Minibinder mutations against an HTH tetR-type domain-containing protein

The target is an HTH tetR-type domain-containing protein.

Target sequence: MSTTGRRPDAAQNRTRIVEAARAALAESQHVHLNEIAKRAGVGQGTLYRNFSNREALLAEVYRRDVDELVAAATDLLAAHEPGEALRKWLDRVIDYAEVKRGVLAALEPEAWQDLVAHSHNPIEGALGLLLDAAKAAGSIRTDVGARGVLLLIAYLSRVRHDEWEAMARPLMNVIFDGLRRQGADG

Starting binder: GIDMTIEEVLERYKDDGDGLIGLLDFLNDIALINLDEDDEESRAEYERDAEAIREAIRQYRAAQ

This is the structural model for those sequences.
Amino acid sequence: MSTTGRRPDAAQNRTRIVEAARAALAESQHVHLNEIAKRAGVGQGTLYRNFSNREALLAEVYRRDVDELVAAATDLLAAHEPGEALRKWLDRVIDYAEVKRGVLAALEPEAWQDLVAHSHNPIEGALGLLLDAAKAAGSIRTDVGARGVLLLIAYLSRVRHDEWEAMARPLMNVIFDGLRRQGADG
Amino acid sequence: GIDMTIEEVLERYKDDGDGLIGLLDFLNDIALINLDEDDEESRAEYERDAEAIREAIRQYRAAQ
């Protein structure tokens, strides 16, 4: 009964392993493949068939978070007015930045530069899509583009880990408020 | 203040692993956002600074 899926079962195992690793990063700076296999409910052999080492697994965690952030732009625009879609997307950037920090902290420095570089263009494209929609709807100012907003967001990398919960969301709110067309003041 | 040399910045952060990671992440993002492929001088400066920070991270971790 339970074993009729071939490709779906393999994809589900890989997804469960990645989700377990993501959860482990949120709980601890130490990521051990044996503990990840236990969390995912898979055998160690299954984990190693999917990810030959810790770096490959963490790279996939990061890549999936990037893919989800990029996909969220289209999904949010389909579900919300553009200004609200942008606000919600920026909230997800906070979650993405936290995962990125966790992955980078767990990798050797030379292992992560290519990984991070490949995320830039898709994220800028997603932000551009949201900004263009919000500008067309009159929800935000027209004189700041995706590159400028990315520069503001990049500064969040400078927020210390122990200050993240207290500072990241308020700073993102300042960025979003700066983009809006002055709500009450006109 | 942003008139510090890279050496002064690294001396300030040498015992702050979280800070070193954040600095490298910030520098990488700025380079990806601002540097044209054809700006060889600026890219060389970025690579030199980034390598100095990577070495500082390695040294910090080796001392833990």

All structures and binding outcomes described here come from computation, and none has been measured.

The first design carries N28K, and scoring suggests much poorer binding than for the starting binder. Asn28, in the binder's second helix, only grazes target Gln113. Lys28 lies against target Trp112 and Val116, while binder Asp25, Leu32 and Tyr46 lose contacts. A charged side chain probably suits this nonpolar patch badly. The starting binder remains the template, meaning the best design so far and the one that receives the next mutations.

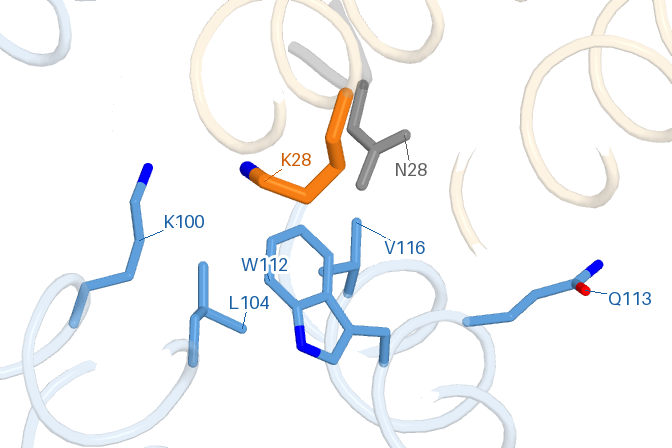
N28K near target Lys100, Leu104, Trp112, Gln113 and Val116, with the old side chain gray, the new one orange and target residues blue. Each close-up shows one of several predicted models, with close polar atoms joined by dashes; a bond that most other predictions lack is treated as absent in the text.

As a result of L23F/I53L/R54V, a large amount of predicted affinity is lost. In the template, Leu23 rests on target Arg158, Ile53 has no stable partner, and Arg54 lies against target Pro109 while hydrogen bonding to Gln113. The variant cannot be placed reliably on the target. Valine's side chain could not supply that hydrogen bond, but any of the mutations may be responsible.

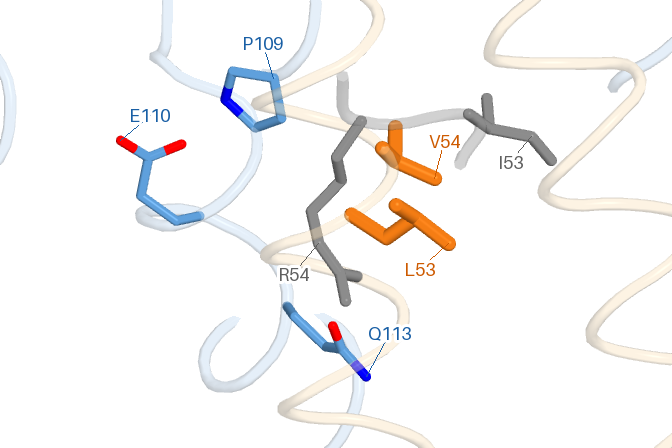
R54V and I53L overlaid on the template's pose, near target Pro109, Glu110 and Gln113.

The predicted consequence of L23W is strengthened binding. Trp23 sits against target Arg158 as leucine did, perhaps offering the arginine a broader surface. Binder Ile21 gains contact with target Trp112 and binder Glu37 with target Arg147, although binder Tyr13 loses its hydrogen bond to Arg158 and binder Asp25 leaves Trp112. This design becomes the template.

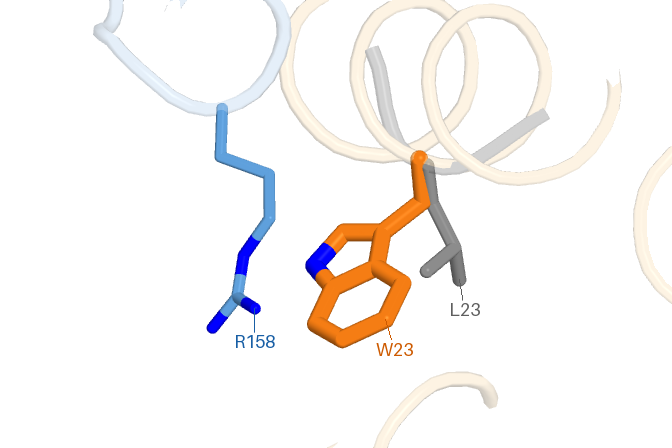
L23W beside target Arg158.

The sequence containing W23L/N28F/E40P is predicted to bind more tightly than the template. Binder position 23 returns to leucine, and Tyr13 regains its bond to target Arg158. Where Asn28 only brushed target Trp112, Phe28 covers Trp112, Gln113 and Val116. Position 40, in the binder's third helix, has no lasting target contact before or after. An aromatic ring on a largely nonpolar patch is a plausible source of the gain, though it is not tested alone. This design is the new template.

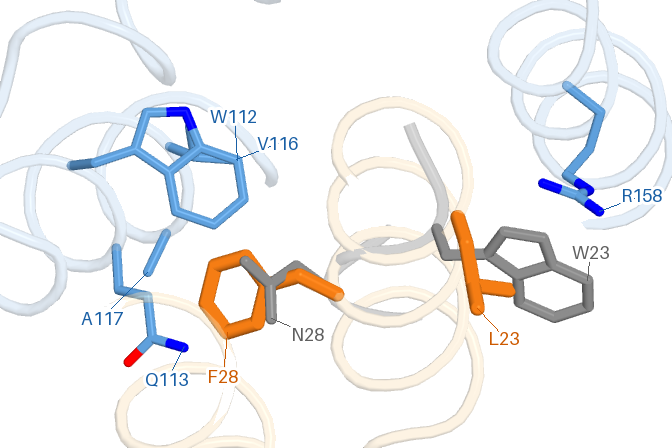
N28F and W23L with target Trp112, Gln113, Val116, Ala117 and Arg158.

Versus the template, I30N is expected to bind far worse. Binder Ile30 makes only glancing contact with target Leu151 and Ala154, yet the variant has no dependable bound structure. Such light contact does not explain the loss. A polar residue with low helix propensity may instead unsettle the binder's second helix.

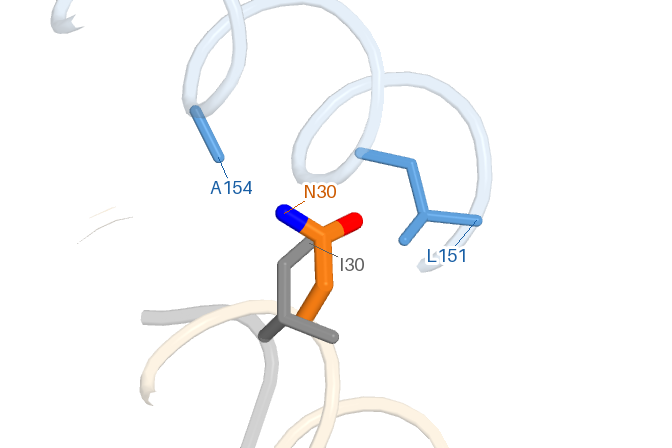
I30N overlaid on the template's pose, near target Leu151 and Ala154.

Scoring F26Y/D29N/I53A suggests much poorer binding. Binder Tyr26 keeps phenylalanine's packing against target Ala154, Tyr155 and Arg158 but lacks its backbone hydrogen bond to Ser157. Binder Asn29 forms a hydrogen bond to target Lys100 where aspartate made a salt bridge, and Ala53 gives up light contact with target Trp112 and Gln113. The missing charge may matter, but its effect cannot be separated from the others.

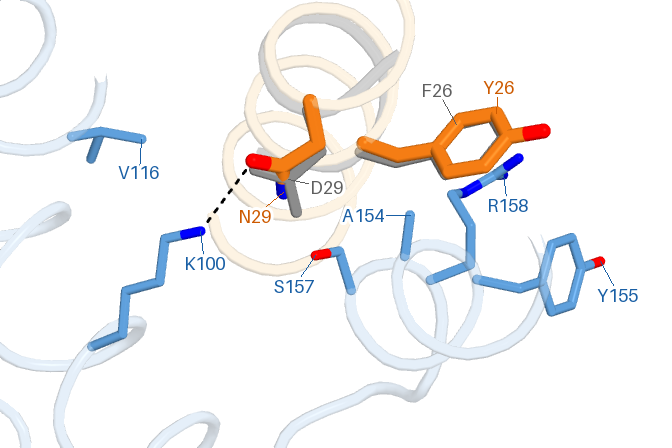
F26Y and D29N among target Lys100, Ala154, Tyr155, Ser157 and Arg158.

As a result of F28M/D29F, computed affinity falls sharply. Binder Met28 keeps target Gln113 and Val116 but loses Trp112. Binder Phe29 trades the salt bridge with target Lys100 for packing that extends from Ala154 to His120, Leu150 and Leu151. The added nonpolar contact apparently cannot make up for losing the charge pair and the ring at binder position 28 together.

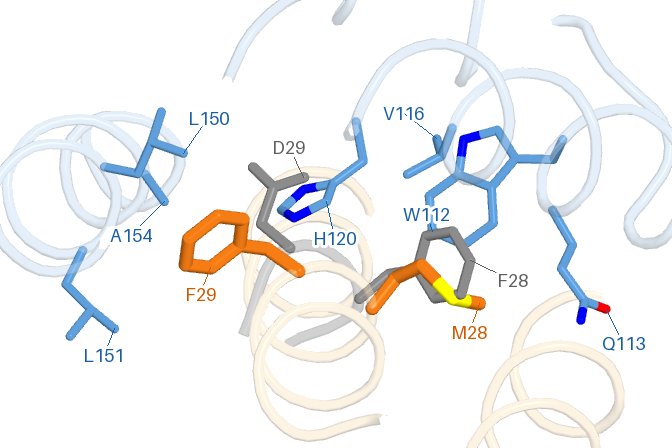
D29F and F28M with target Trp112, Gln113, Val116, His120, Leu150, Leu151 and Ala154.

The modelled consequence of R61L is greatly weakened binding. Arg61, near the end of the binder's third helix, hydrogen bonds to the backbone of target Leu104, Ala105 and Leu107, where a target helix gives way to a loop. Arginine suits the carbonyl oxygens typically exposed at such a spot. Leucine's side chain cannot donate to them, which may contribute to the loss, although the variant yields no trustworthy complex to inspect.

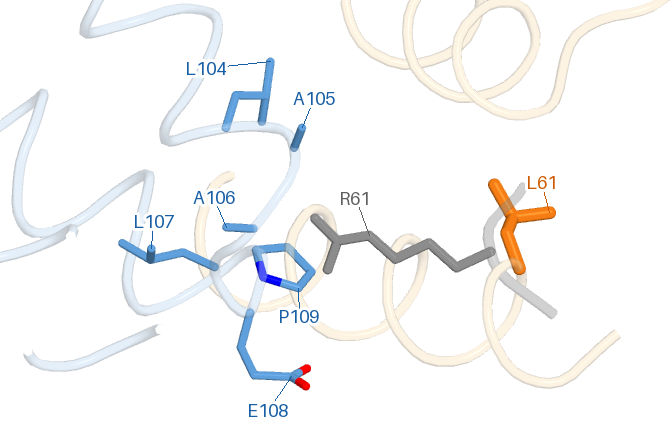
R61L overlaid on the template's pose, beside target Leu104 through Pro109.

The sequence containing G19N/L23M is predicted to bind more loosely. Binder Asn19 leans on target Arg160, which glycine hardly reached, and Met23 keeps leucine's contact with target Arg158. Nearby, however, binder Asp18 loses its salt bridge and backbone hydrogen bond to target Arg101, along with its bond to the backbone of target His161. That disturbance may outweigh the added packing.

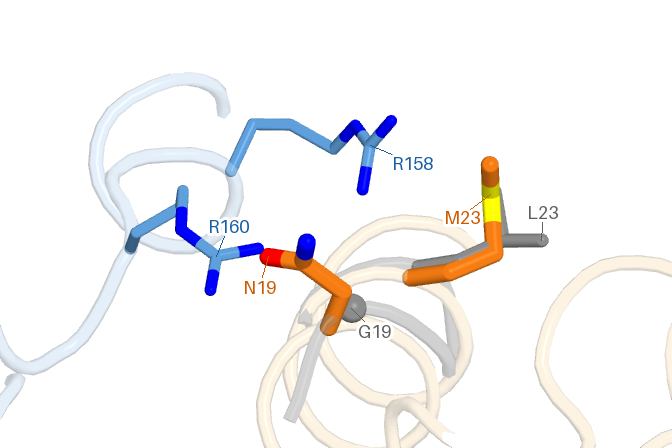
G19N and L23M beside target Arg158 and Arg160.

Versus the template, D16Y/I57V binds far worse in the prediction. Asp16, in a binder loop, pairs with target Arg160, whereas Tyr16 merely skims Arg158. The links from binder Tyr13 to target Arg158 and from binder Asp18 to target Arg101 also disappear. Val57 meets target Pro109 as isoleucine did, so the loop mutation is the likelier cause, though it is not isolated.

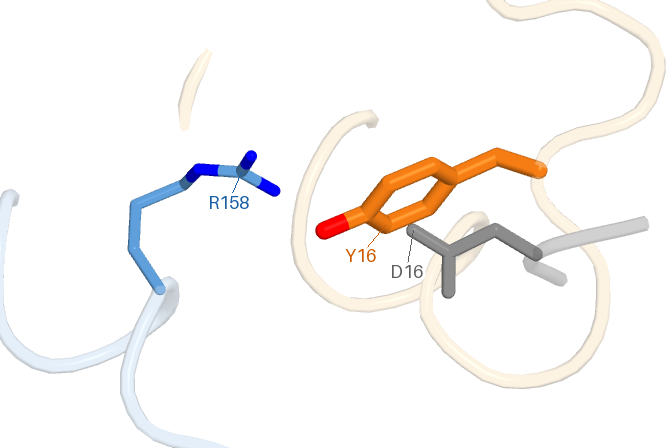
D16Y near target Arg158, with the old binder overlaid on the new pose.

Scoring R61P suggests poorer binding. Binder Pro61 has no consistent contact with the target, so arginine's hydrogen bonds to the backbone of target Leu104, Ala105 and Leu107 are gone. Both replacements at this position point to a need for a hydrogen bond donor. The contacts do not explain why proline costs less than leucine.

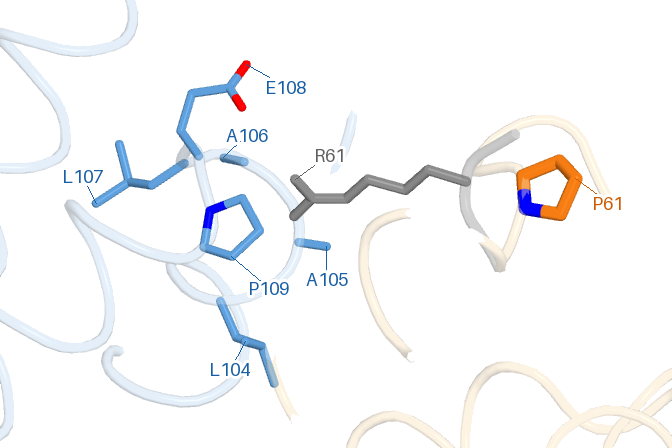
R61P beside target Leu104 through Pro109.

As a result of A50N, much of the predicted affinity is lost. Asn50, in the binder's third helix, retains alanine's backbone hydrogen bond to target Gln113 and adds packing against it. Elsewhere, binder Asp29 leaves target Ala154 and binder Arg61 loses its bond to target Leu104. These changes are modest for so large a drop, and one possibility is that the bigger side chain crowds a close fit.

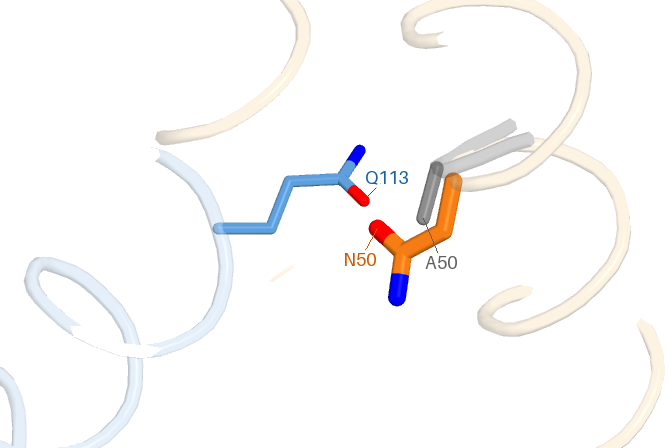
A50N beside target Gln113.

The expected consequence of Y46L is severely weakened binding. In the template, Tyr46 is only just in reach of target Ala117, and the leucine variant has no reliable placement. The interface offers little explanation, so the ring may instead help hold the binder's own helices in position.

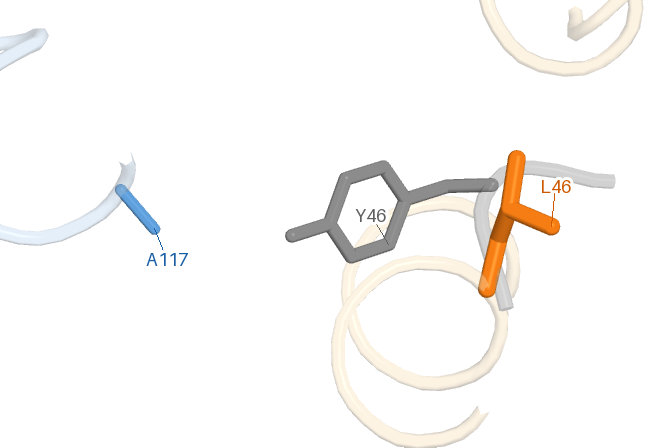
Y46L overlaid on the template's pose, near target Ala117.

The sequence containing D16E is predicted to bind much more loosely. Binder Glu16 preserves the salt bridge with target Arg160, but binder Tyr13 loses its bond to target Arg158 and binder Asp18 its bonds to target Arg101, just as in the design with Tyr16. Charge alone therefore seems insufficient. Aspartate's shorter reach may be what keeps the neighboring residues aligned with their partners.

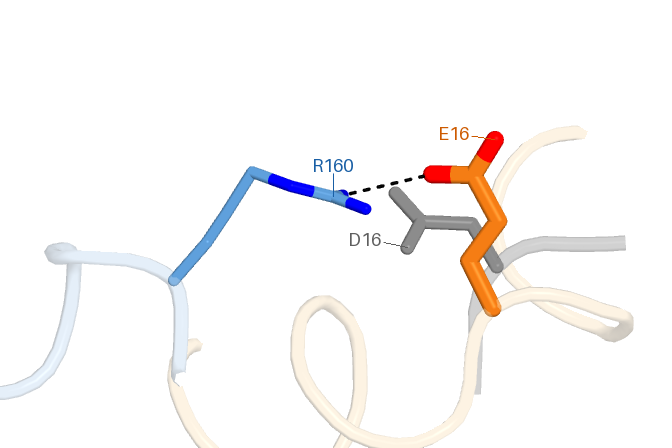
D16E beside target Arg160.

Versus the template, G19Q/D25Y/R54H is computed to bind far worse. Binder Tyr25 lies on target Leu104 and Trp112 but gives up aspartate's salt bridge with Lys100. Binder Gln19 engages target Arg158 and Arg160 more closely than glycine did, while His54 keeps target Pro109 and Gln113 and loses Glu110. Removing charges that complement the target is a reasonable explanation, with each mutation's share unknown.

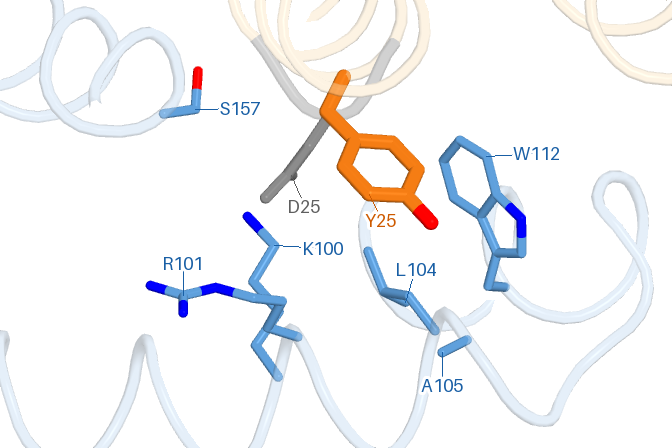
D25Y among target Lys100, Arg101, Leu104, Ala105, Trp112 and Ser157.

Scoring G22A/L32A/A50V suggests much poorer binding. Binder Ala22 lacks glycine's backbone hydrogen bond to target Ser157, and Val50 lacks alanine's to target Gln113. Binder Ala32 holds on to target His120 but no longer reaches Val116 or Ala117. The salt bridge from binder Asp18 to target Arg101 also breaks. The design probably adds bulk where space is tight while removing useful nonpolar surface.

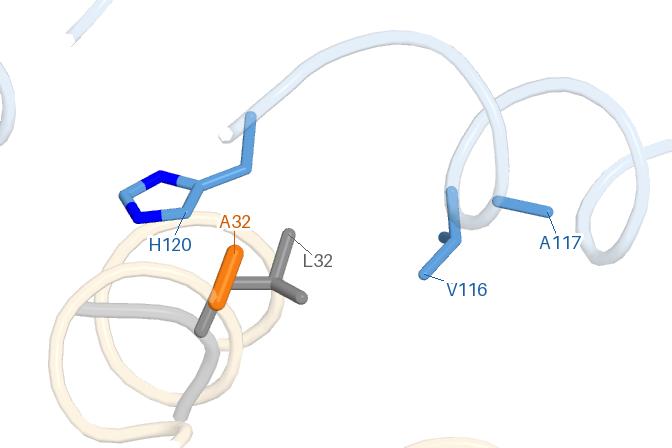
L32A with target Val116, Ala117 and His120.

As a result of I21M/A52F, predicted affinity is gained. Met21, in the binder's second helix, rests on target Leu104 as isoleucine did, and position 52 in the third helix has no persistent target contact with either side chain. The contacts do not account for the gain. Flexible methionine might fit better, or phenylalanine might support the binder's fold. Both mutations pass into the template.

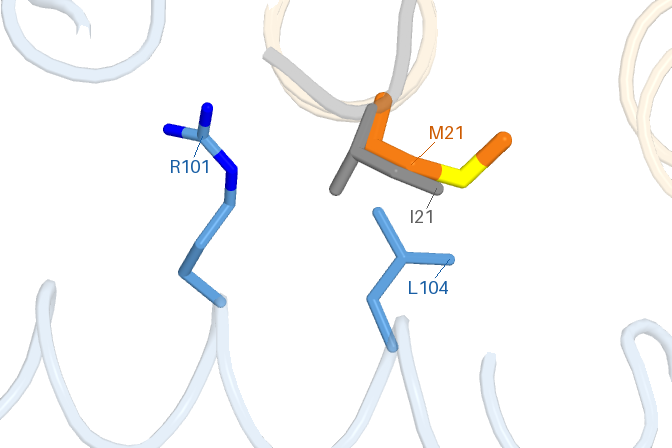
I21M beside target Arg101 and Leu104.

The predicted consequence of F28M/E37P/R54Q is weakened binding. Binder Met28 keeps target Trp112 and Gln113 but loses Val116, and Pro37, in a binder loop, drops a faint contact with target Asn121. Binder Gln54 still hydrogen bonds to target Gln113 but brings no positive charge near Glu110, and binder Ala50 loses its backbone bond to Gln113. Methionine again covers less of its patch than phenylalanine, which may be part of the cost.

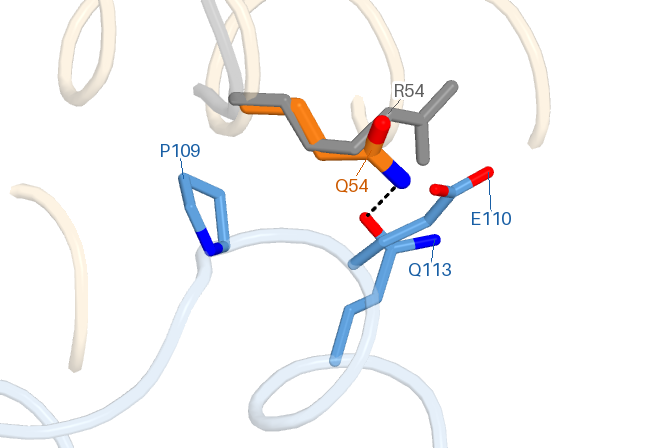
R54Q with target Pro109, Glu110 and Gln113.

The best design overall is the starting binder with I21M/N28F/E40P/A52F. It is predicted to bind far better than the start, and its interface is modelled with confidence.

Final binder: GIDMTIEEVLERYKDDGDGLMGLLDFLFDIALINLDEDDPESRAEYERDAEFIREAIRQYRAAQ

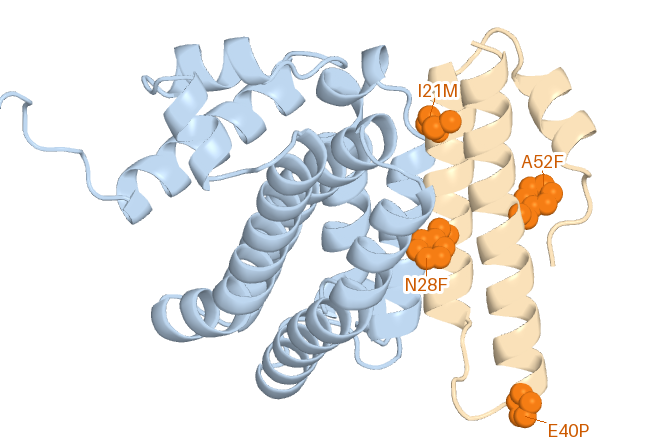
The final complex, with the target pale blue, the binder pale orange and side chains that differ from the start as orange spheres.

The predictions favor a binder whose second helix combines nonpolar packing with well-placed acids. Binder Phe28 covers target Trp112, Gln113 and Val116, and binder Phe26 covers target Ala154, Tyr155 and Arg158. Binder Leu32 meets target Val116, Ala117 and His120, and binder Ile33 meets target Arg147, Leu150 and Leu151. Nonpolar side chains also suit binder positions 21 and 23, with tryptophan accepted at 23. Binder Asp25 and Asp29 pair with target Lys100, binder Asp18 with target Arg101, and Asp16 in the preceding loop with target Arg160.

On the binder's third helix, the predictions favor arginines: at 54 for target Gln113, at 58 for target Glu110, and at 61 for the target backbone around Leu104 and Leu107. Single mutations argue against lysine at binder position 28, glutamate at 16, asparagine at 30 or 50, leucine at 46, and removing Arg61. Combined mutations suggest, less firmly, keeping glycine at 19 and 22, keeping the bulk of Leu32, and avoiding neutral replacements for the acids that face target Lys100.